The target was the alkyl hydroperoxide reductase subunit C/thiol specific antioxidant domain-containing protein from Deinococcus.

Target sequence: MSLAALRGEAVIVQFGDVGCAVCRENDRLLRHYQLEYVTHGLVVVSLHEQATLDELRRYDAEFTFSTWTGLDPGQAIARRYHALPIPTTVFIDRDGFMRDVRRGRLDEDELLRSLQGLL

Starting nanobody, numbered sequentially along the chain: QVQLVESGGGLVQAGGSLRLSCAASGYTSGLNSWGWFRQAPGKEREGVAAMNERLGQTLYADSVKGRFTISRDKGKNTVYLQMDSLKPEDTATYYCAASGRRGGFTRVIQWGQGTQVTVSS

Here is the predicted structure of the unmutated complex.
Amino acid sequence: MSLAALRGEAVIVQFGDVGCAVCRENDRLLRHYQLEYVTHGLVVVSLHEQATLDELRRYDAEFTFSTWTGLDPGQAIARRYHALPIPTTVFIDRDGFMRDVRRGRLDEDELLRSLQGLL
Amino acid sequence: QVQLVESGGGLVQAGGSLRLSCAASGYTSGLNSWGWFRQAPGKEREGVAAMNERLGQTLYADSVKGRFTISRDKGKNTVYLQMDSLKPEDTATYYCAASGRRGGFTRVIQWGQGTQVTVSS
Repeated sequence: MSLAALRGEAVIVQFGDVGCAVCRENDRLLRHYQLEYVTHGLVVVSLHEQATLDELRRYDAEFTFSTWTGLDPGQAIARRYHALPIPTTVFIDRDGFMRDVRRGRLDEDELLRSLQGLL
Repeated sequence: QVQLVESGGGLVQAGGSLRLSCAASGYTSGLNSWGWFRQAPGKEREGVAAMNERLGQTLYADSVKGRFTISRDKGKNTVYLQMDSLKPEDTATYYCAASGRRGGFTRVIQWGQGTQVTVSS
């Protein structure tokens, strides 16, 4: 899946890893808001440096059945967005421009401020 | 203009099932995303289930995962919410929403009027 295919959508990307507890807590919060705003064009993508297909499926099943979860081998995408170290959450507007970056554990109020700026 | 009409709500005992329907009519060209939302008295509206047909996604709230199923009948322009193993906390007014691309952006096109679901213990 390509981020370019998401043009026209507001996009939040978390760069993380399947074994990262903070990443899981962030994704729980992000997936909640993805559901609340999917009809407004919000898409959440979770990218992991490495994982087997079973690990990705288990990760998705823990919180939701259907989200965009994939791999970022060698952290190539994370480096392009200057989104290291993990977890880092990047906020991309509907035209594909990065509007905000949040490092570490997400605070819900800060998340909502960043999200409102995208919508 | 799009019109959405929800139906299928009612009173049901805990553990029971209901199937909600959301029929779309009018200018339905370009609709590609659907959501079910609910609001209990004194609470904020919350998302229950959604689908984005353009991106191949389905989403569920953790509180309904495994019990509720969203589906769509393209031939009837109708979206369904199958609700099984209902609990008293599922009591709420349920709203359907439809969205699609307008001006290059995805946005909500229409909401339904709501249908009441009451689950007694």

All structures and outcomes described here came from computational predictions, not from measurements of binding.

The first mutant carried R107→K in CDR3, where the arginine only grazed target T39. Predicted binding was unchanged from the starting design, which remained the baseline. Lysine grazed T39 too, and binder L55 gained a backbone hydrogen bond to target W68. Exchanging two long, positive side chains at so light a contact probably altered little.

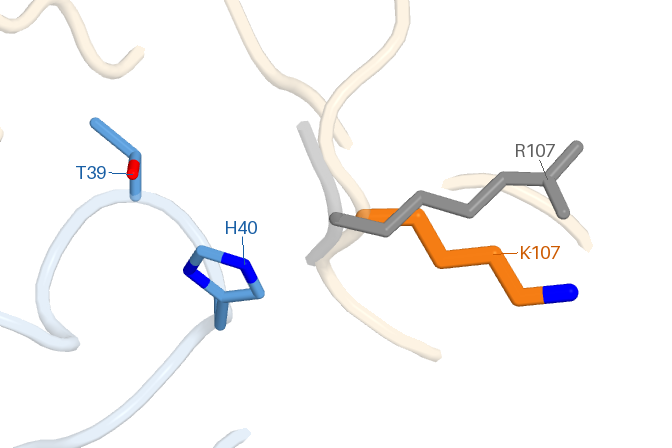
R107→K near target T39 and H40, with the old side chain in gray, the new one in orange and target residues in blue. The close-ups each come from a single predicted structure, whose polar contacts are dashed; only those that persist from model to model count as bonds in the text.

Q57→R in CDR2 was paired with F105→Y in CDR3. Q57 had rested against target W68, and F105 against target R94. The pair was predicted to be harmless but no help, and was not kept. R57 lay against target T67 and W68, while Y105 retained R94 and hydrogen-bonded to target D95. These gains may have been offset by binder F37 losing target E36 and binder L55 losing target E9.

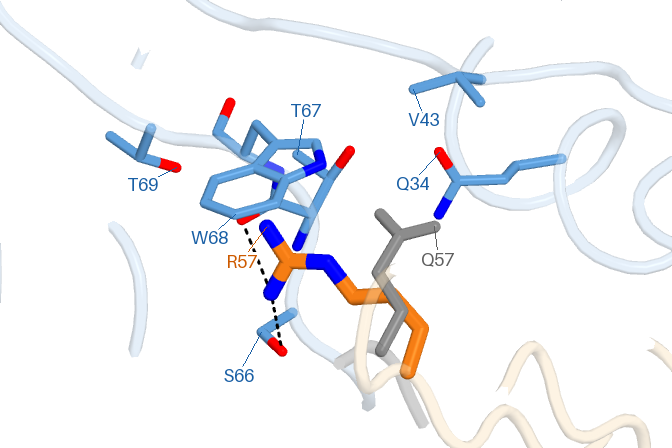
Q57→R beside target Q34, S66, T67 and W68.

A50→R replaced a CDR2 alanine that sat against target V38. Predicted binding was greatly reduced, and the model could not place the mutant on the target with confidence. A long, charged side chain was probably a poor partner for the nonpolar valine, where a methyl group had been enough to make contact.

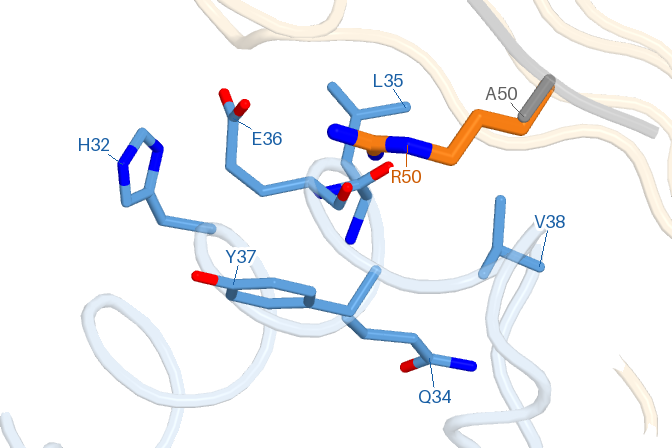
A50→R overlaid on the baseline pose, near target Q34, L35, E36 and V38.

A50→Q put an uncharged amide in place of the same alanine next to target V38. This mutant underperformed severely in silico, again without a reliable binding pose. Charge alone therefore could not explain the arginine result. More likely, the site disfavored long polar side chains, which are costly to bury without hydrogen-bond partners.

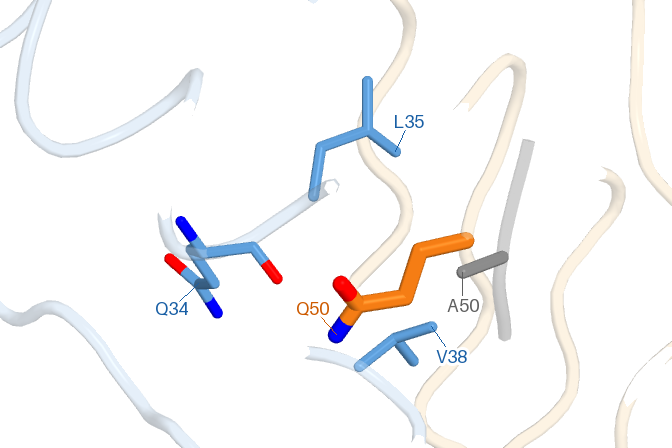
A50→Q with target Q34, L35 and V38.

Q57→E gave a negative charge to the CDR2 glutamine lying on target W68. Predicted binding was weaker, so glutamine stayed. E57 still touched W68, leaned on target T67 and hydrogen-bonded to target Q34 and T67, while binder L55 reached target V43. The added contacts did not account for the loss, though partly burying a carboxylate beside a tryptophan may have cost more than the hydrogen bonds returned.

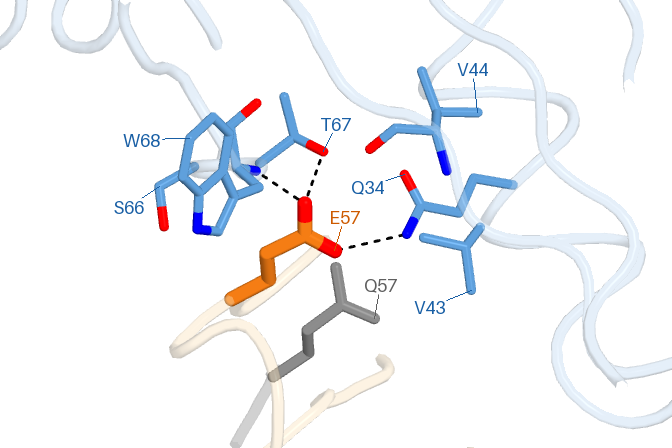
Q57→E among target Q34, S66, T67 and W68.

L59→R altered a CDR2 leucine that nestled against Q34, L35 and V38 on a target helix. The mutation was predicted to be very harmful, and no dependable pose emerged. Leucine had covered a largely nonpolar patch, and arginine probably matched neither its shape nor its chemistry.

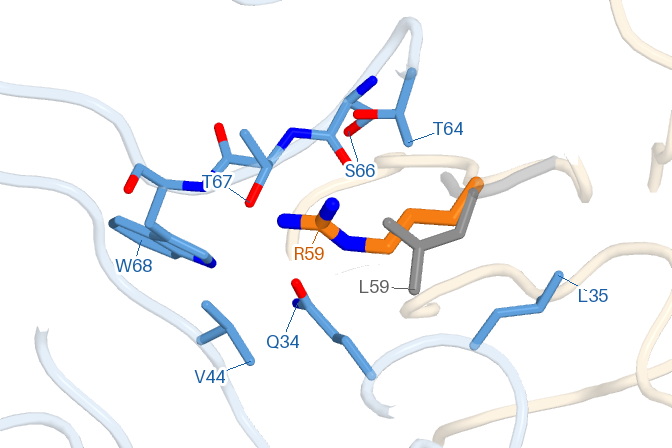
L59→R superimposed on the baseline pose, near target Q34, L35, S66 and W68.

In CDR3, S99→L removed a serine that touched target T39 and hydrogen-bonded to its backbone. Predicted binding was much weaker, with the position of the nanobody left uncertain. Leucine could not make that hydrogen bond and also needed considerably more room. Crowding against T39 was a plausible cause, although this mutant alone could not separate the two effects.

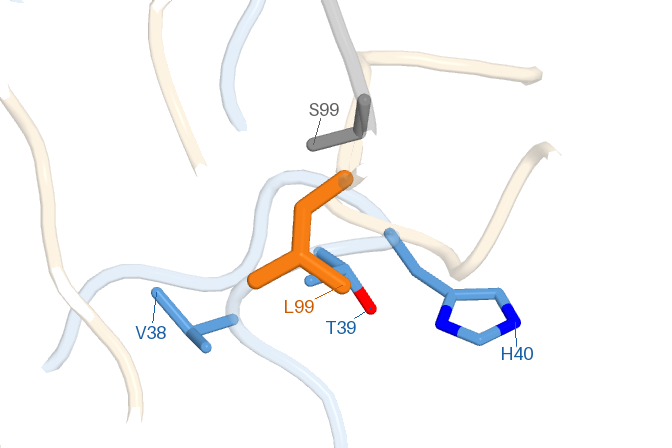
S99→L overlaid on the baseline pose beside target V38, T39 and H40.

T58→Q lengthened a CDR2 residue that had only slight contact with target S66. Predicted binding stayed about the same, and the starting design was still the baseline. Glutamine merely brushed S66 as well, suggesting that this side chain contributed little to the interface.

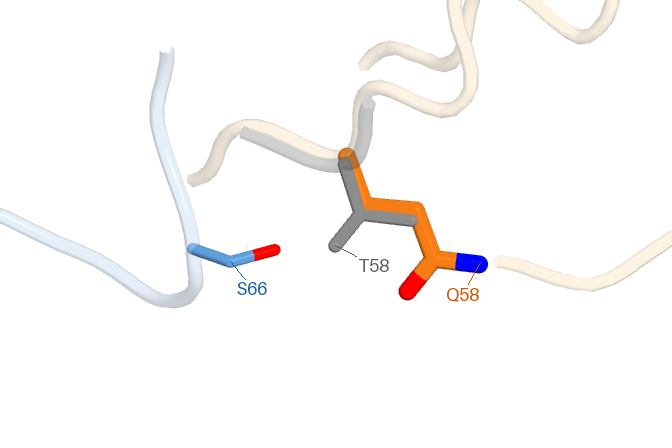
T58→Q next to target S66.

L55→R and L59→Q changed two CDR2 leucines at once. L55 had lain against target L6, E9 and W68, and L59 against target Q34, L35 and V38. The double mutant underperformed the baseline by a wide margin in silico and could not be positioned reliably. Both mutations put polar groups where leucine had covered nonpolar surface, a likely reason for the drop, but their separate shares were unknown.

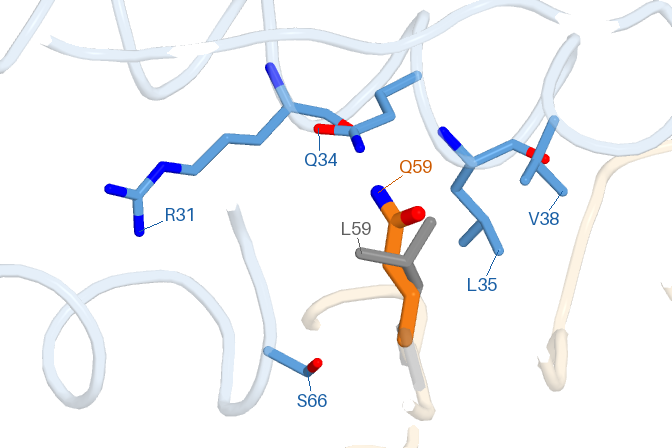
L59→Q laid over the baseline pose, with target R31, Q34, L35, V38 and S66.

N52→R replaced a CDR2 asparagine that was only marginally in touch with target E9 and V38. Predicted binding was improved, and this mutant became the baseline. R52 stretched across target V38 and V43 and hydrogen-bonded to the backbone of target L42. Binder F37 also gained target T39, and binder T106 formed a backbone hydrogen bond with target G8. Arginine probably suited the site because its long stem could cover the valines while its tip reached a polar partner.

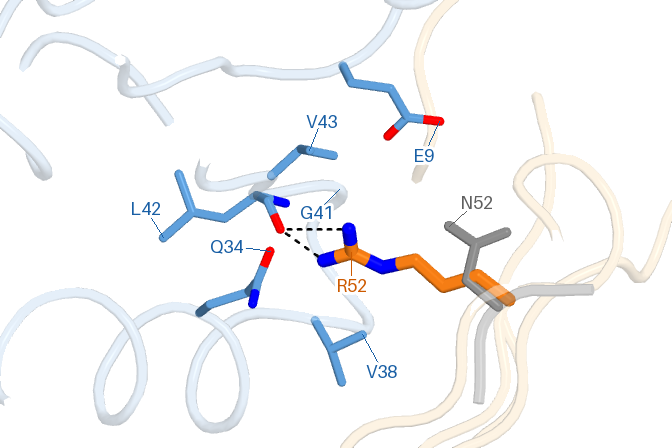
N52→R among target E9, V38, G41, L42 and V43.

F105→I exchanged a CDR3 aromatic ring, which in the new baseline touched target R94 and D95, for a branched aliphatic group. The swap was predicted to be harmless, but offered no gain and was not adopted. I105 held on to R94 alone. Together with the earlier tyrosine, this suggested a tolerant position where contact with D95 mattered little.

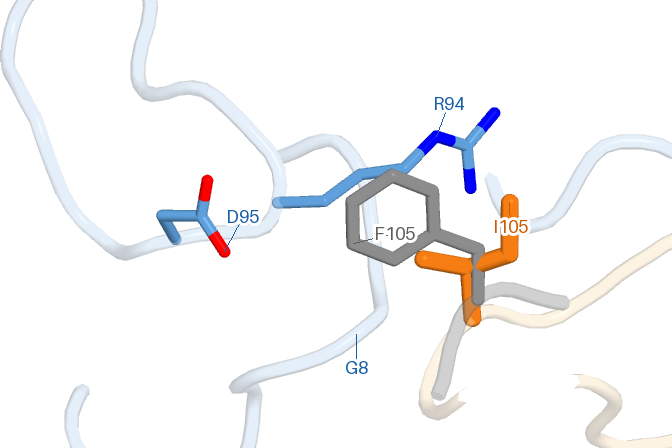
F105→I near target G8, R94 and D95.

A50→W placed a large aromatic group where the CDR2 alanine met target V38. Predicted binding was reduced, and alanine was retained. W50 contacted target V38 and T39, binder F37 gained V38 and binder W111 gained T39. However, binder R52 lost target V38 and V43, and binder S99 lost T39. The ring apparently made its contacts at its neighbors' expense. Unlike arginine and glutamine on the earlier baseline, it still gave a defined pose, which suggested that bulk was unwelcome here and polar bulk more so.

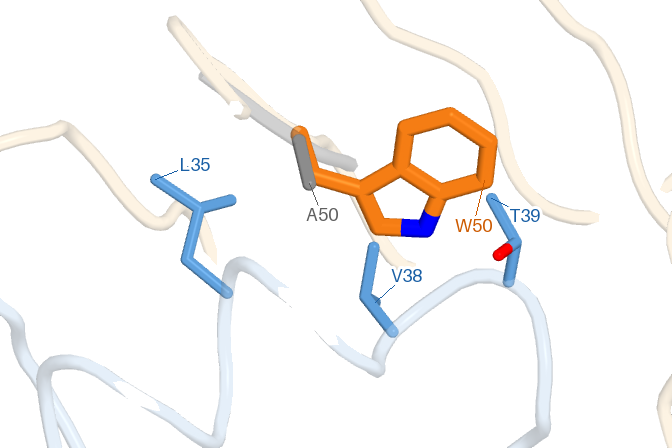
A50→W with target L35, V38 and T39.

L59→T shortened the CDR2 leucine, which in this baseline touched target Q34, L35, V38 and S66. Predicted binding was sharply reduced, and no trustworthy pose was found. Threonine was probably too short and too polar to cover the patch. With both a longer and a shorter replacement faring badly, the fit of the leucine appeared important.

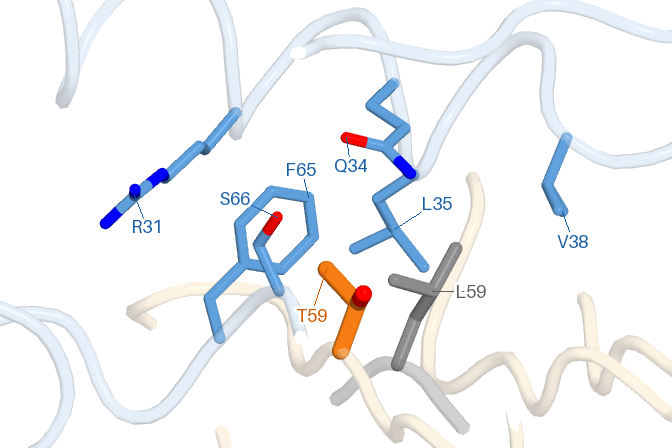
L59→T among target R31, Q34, L35, V38 and S66.

Q57→L in CDR2 came together with S99→A in CDR3. Q57 had been lying on target W68, and S99 on target T39, by now without its hydrogen bond. The pair outperformed the baseline in silico, and both mutations were carried forward. L57 and A99 kept the same partners. Binder R52 traded target L42 and V43 for a salt bridge with target E9, while target V38 gained binder F37 and lost binder L59.

Leucine may have suited the tryptophan better than an amide did, and alanine may have fitted where the larger leucine at position 99 had not. Neither mutation was tested alone, so the gain could be credited only to the pair.

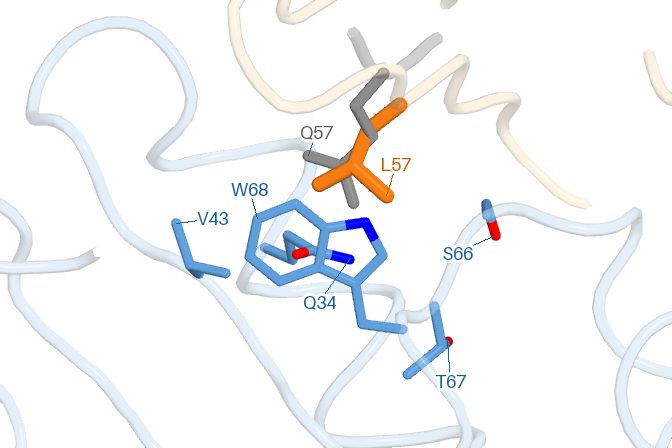
Q57→L beside target Q34, V43, T67 and W68.

S33→A removed the hydroxyl from a CDR1 serine that had no consistent contact with the target. The mutation was predicted to be helpful and joined the baseline. A33 made only light contact with target V38, and binder L59 regained its hold on that valine. A small nonpolar residue may have let the surrounding side chains settle around V38, since the direct contact seemed too slight to explain the gain.

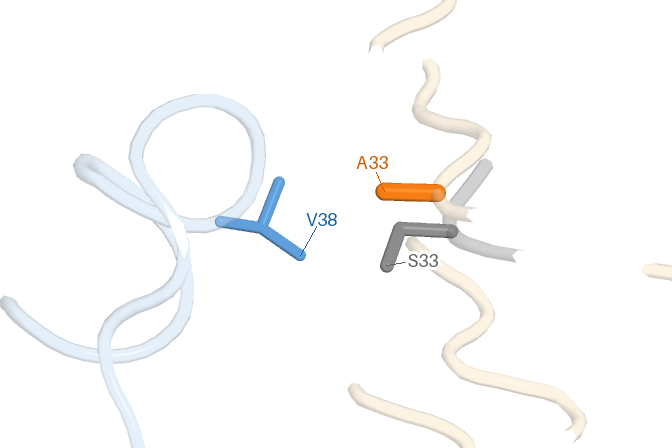
S33→A near target V38.

L59→I moved the branch point of the CDR2 side chain resting on target Q34, L35, V38 and S66. Predicted binding was weaker, and leucine stayed. I59 reached only Q34 and L35. In the binder framework, D62 lost a salt bridge with target R31, K65 left target F65, and both Y60 and K65 met target T64. Binder R101 also gained a hydrogen bond to the backbone of target R7. Because isoleucine matches leucine in size and nonpolar character, the loss pointed to a requirement for shape as well.

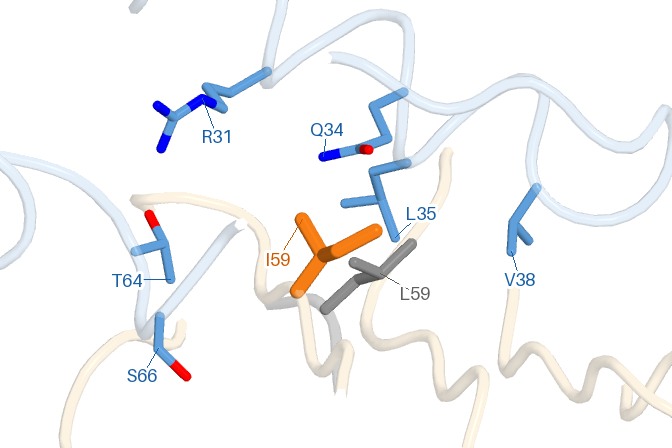
L59→I with target R31, Q34, L35, V38, T64 and S66.

A33→R in CDR1 was combined with R52→G in CDR2. A33 had skimmed target V38, while R52 had leaned on V38 and formed a salt bridge with target E9. Together the mutations were predicted to be strongly harmful, and neither was kept. R33 took over the salt bridge, G52 made no lasting contact, and the nanobody shifted on the target. Despite some new contacts elsewhere, binder F37 lost V38 and binder L57 lost target W68. Pairing with E9 was apparently not enough to preserve the nonpolar packing, though the two mutations could not be judged separately.

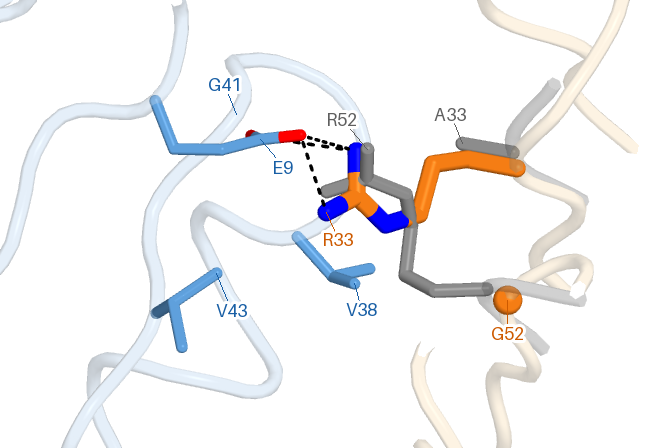
A33→R and R52→G near target E9, V38, G41 and V43.

L55→P put proline into CDR2 where leucine had contacted target E9 and W68. Predicted binding was far weaker, so the baseline stood. P55 touched target M1, L6 and W68, and nearby binder residues picked up new contacts. However, binder R54 lost its salt bridge with E9, binder F37 lost target V38, and binder K65 lost target F65. Proline restricts the backbone and may have reshaped the loop, disturbing contacts well beyond its own position.

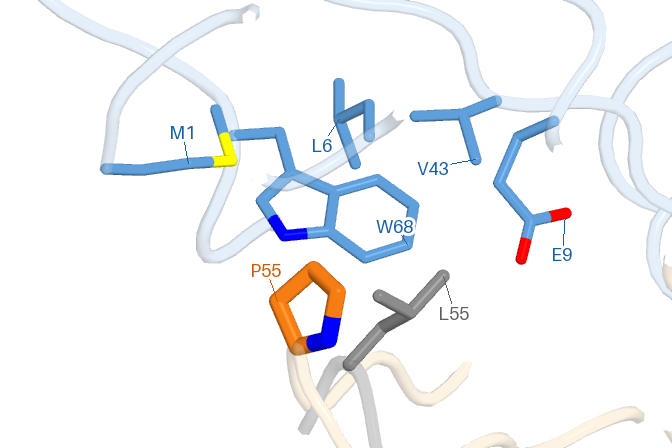
L55→P among target M1, L6, E9, V43 and W68.

The best design overall carried S33→A, N52→R, Q57→L and S99→A. Its predicted binding was much stronger than that of the starting nanobody, and its interface was modelled with confidence.

Final sequence: QVQLVESGGGLVQAGGSLRLSCAASGYTSGLNAWGWFRQAPGKEREGVAAMRERLGLTLYADSVKGRFTISRDKGKNTVYLQMDSLKPEDTATYYCAAAGRRGGFTRVIQWGQGTQVTVSS

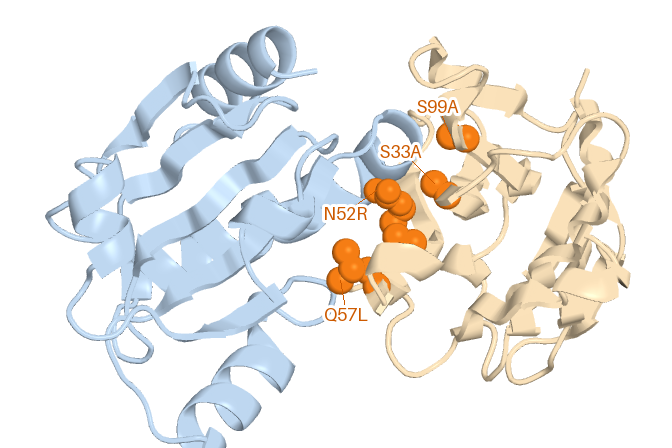
The final complex, with the target in pale blue, the binder in pale orange and side chains that differ from the start as orange spheres.

The predictions favored a close nonpolar fit around target L35, V38 and T39, supplied by binder F37, A50, L59 and A99. Position 59 was best as leucine, with even isoleucine falling short, and alanine served at 33, 50 and 99. Target W68 was covered by leucines at binder 55 and 57, although the gain with L57 was seen only alongside A99.

Charged contacts complemented this packing. Arginine at binder 52 was favored, lying on target V38 and joining binder R54 in salt bridges to target E9. The final model also paired binder D62 with target R31, and the backbones of binder G47, T58 and Y60 hydrogen-bonded to target E36 or S66, though the importance of these contacts was not tested directly. Binder positions 58, 105 and 107 tolerated the substitutions tried, without predicted benefit.

The predictions argued against larger side chains at binder 50, especially polar ones, and against leucine at 99, polar residues at 59, glutamate at 57 and proline at 55. They also disfavored moving the arginine from 52 to 33 and leaving glycine behind. Extra hydrogen bonds or contacts did not reliably help, and the favored design kept target V38 and W68 covered while pairing with E9.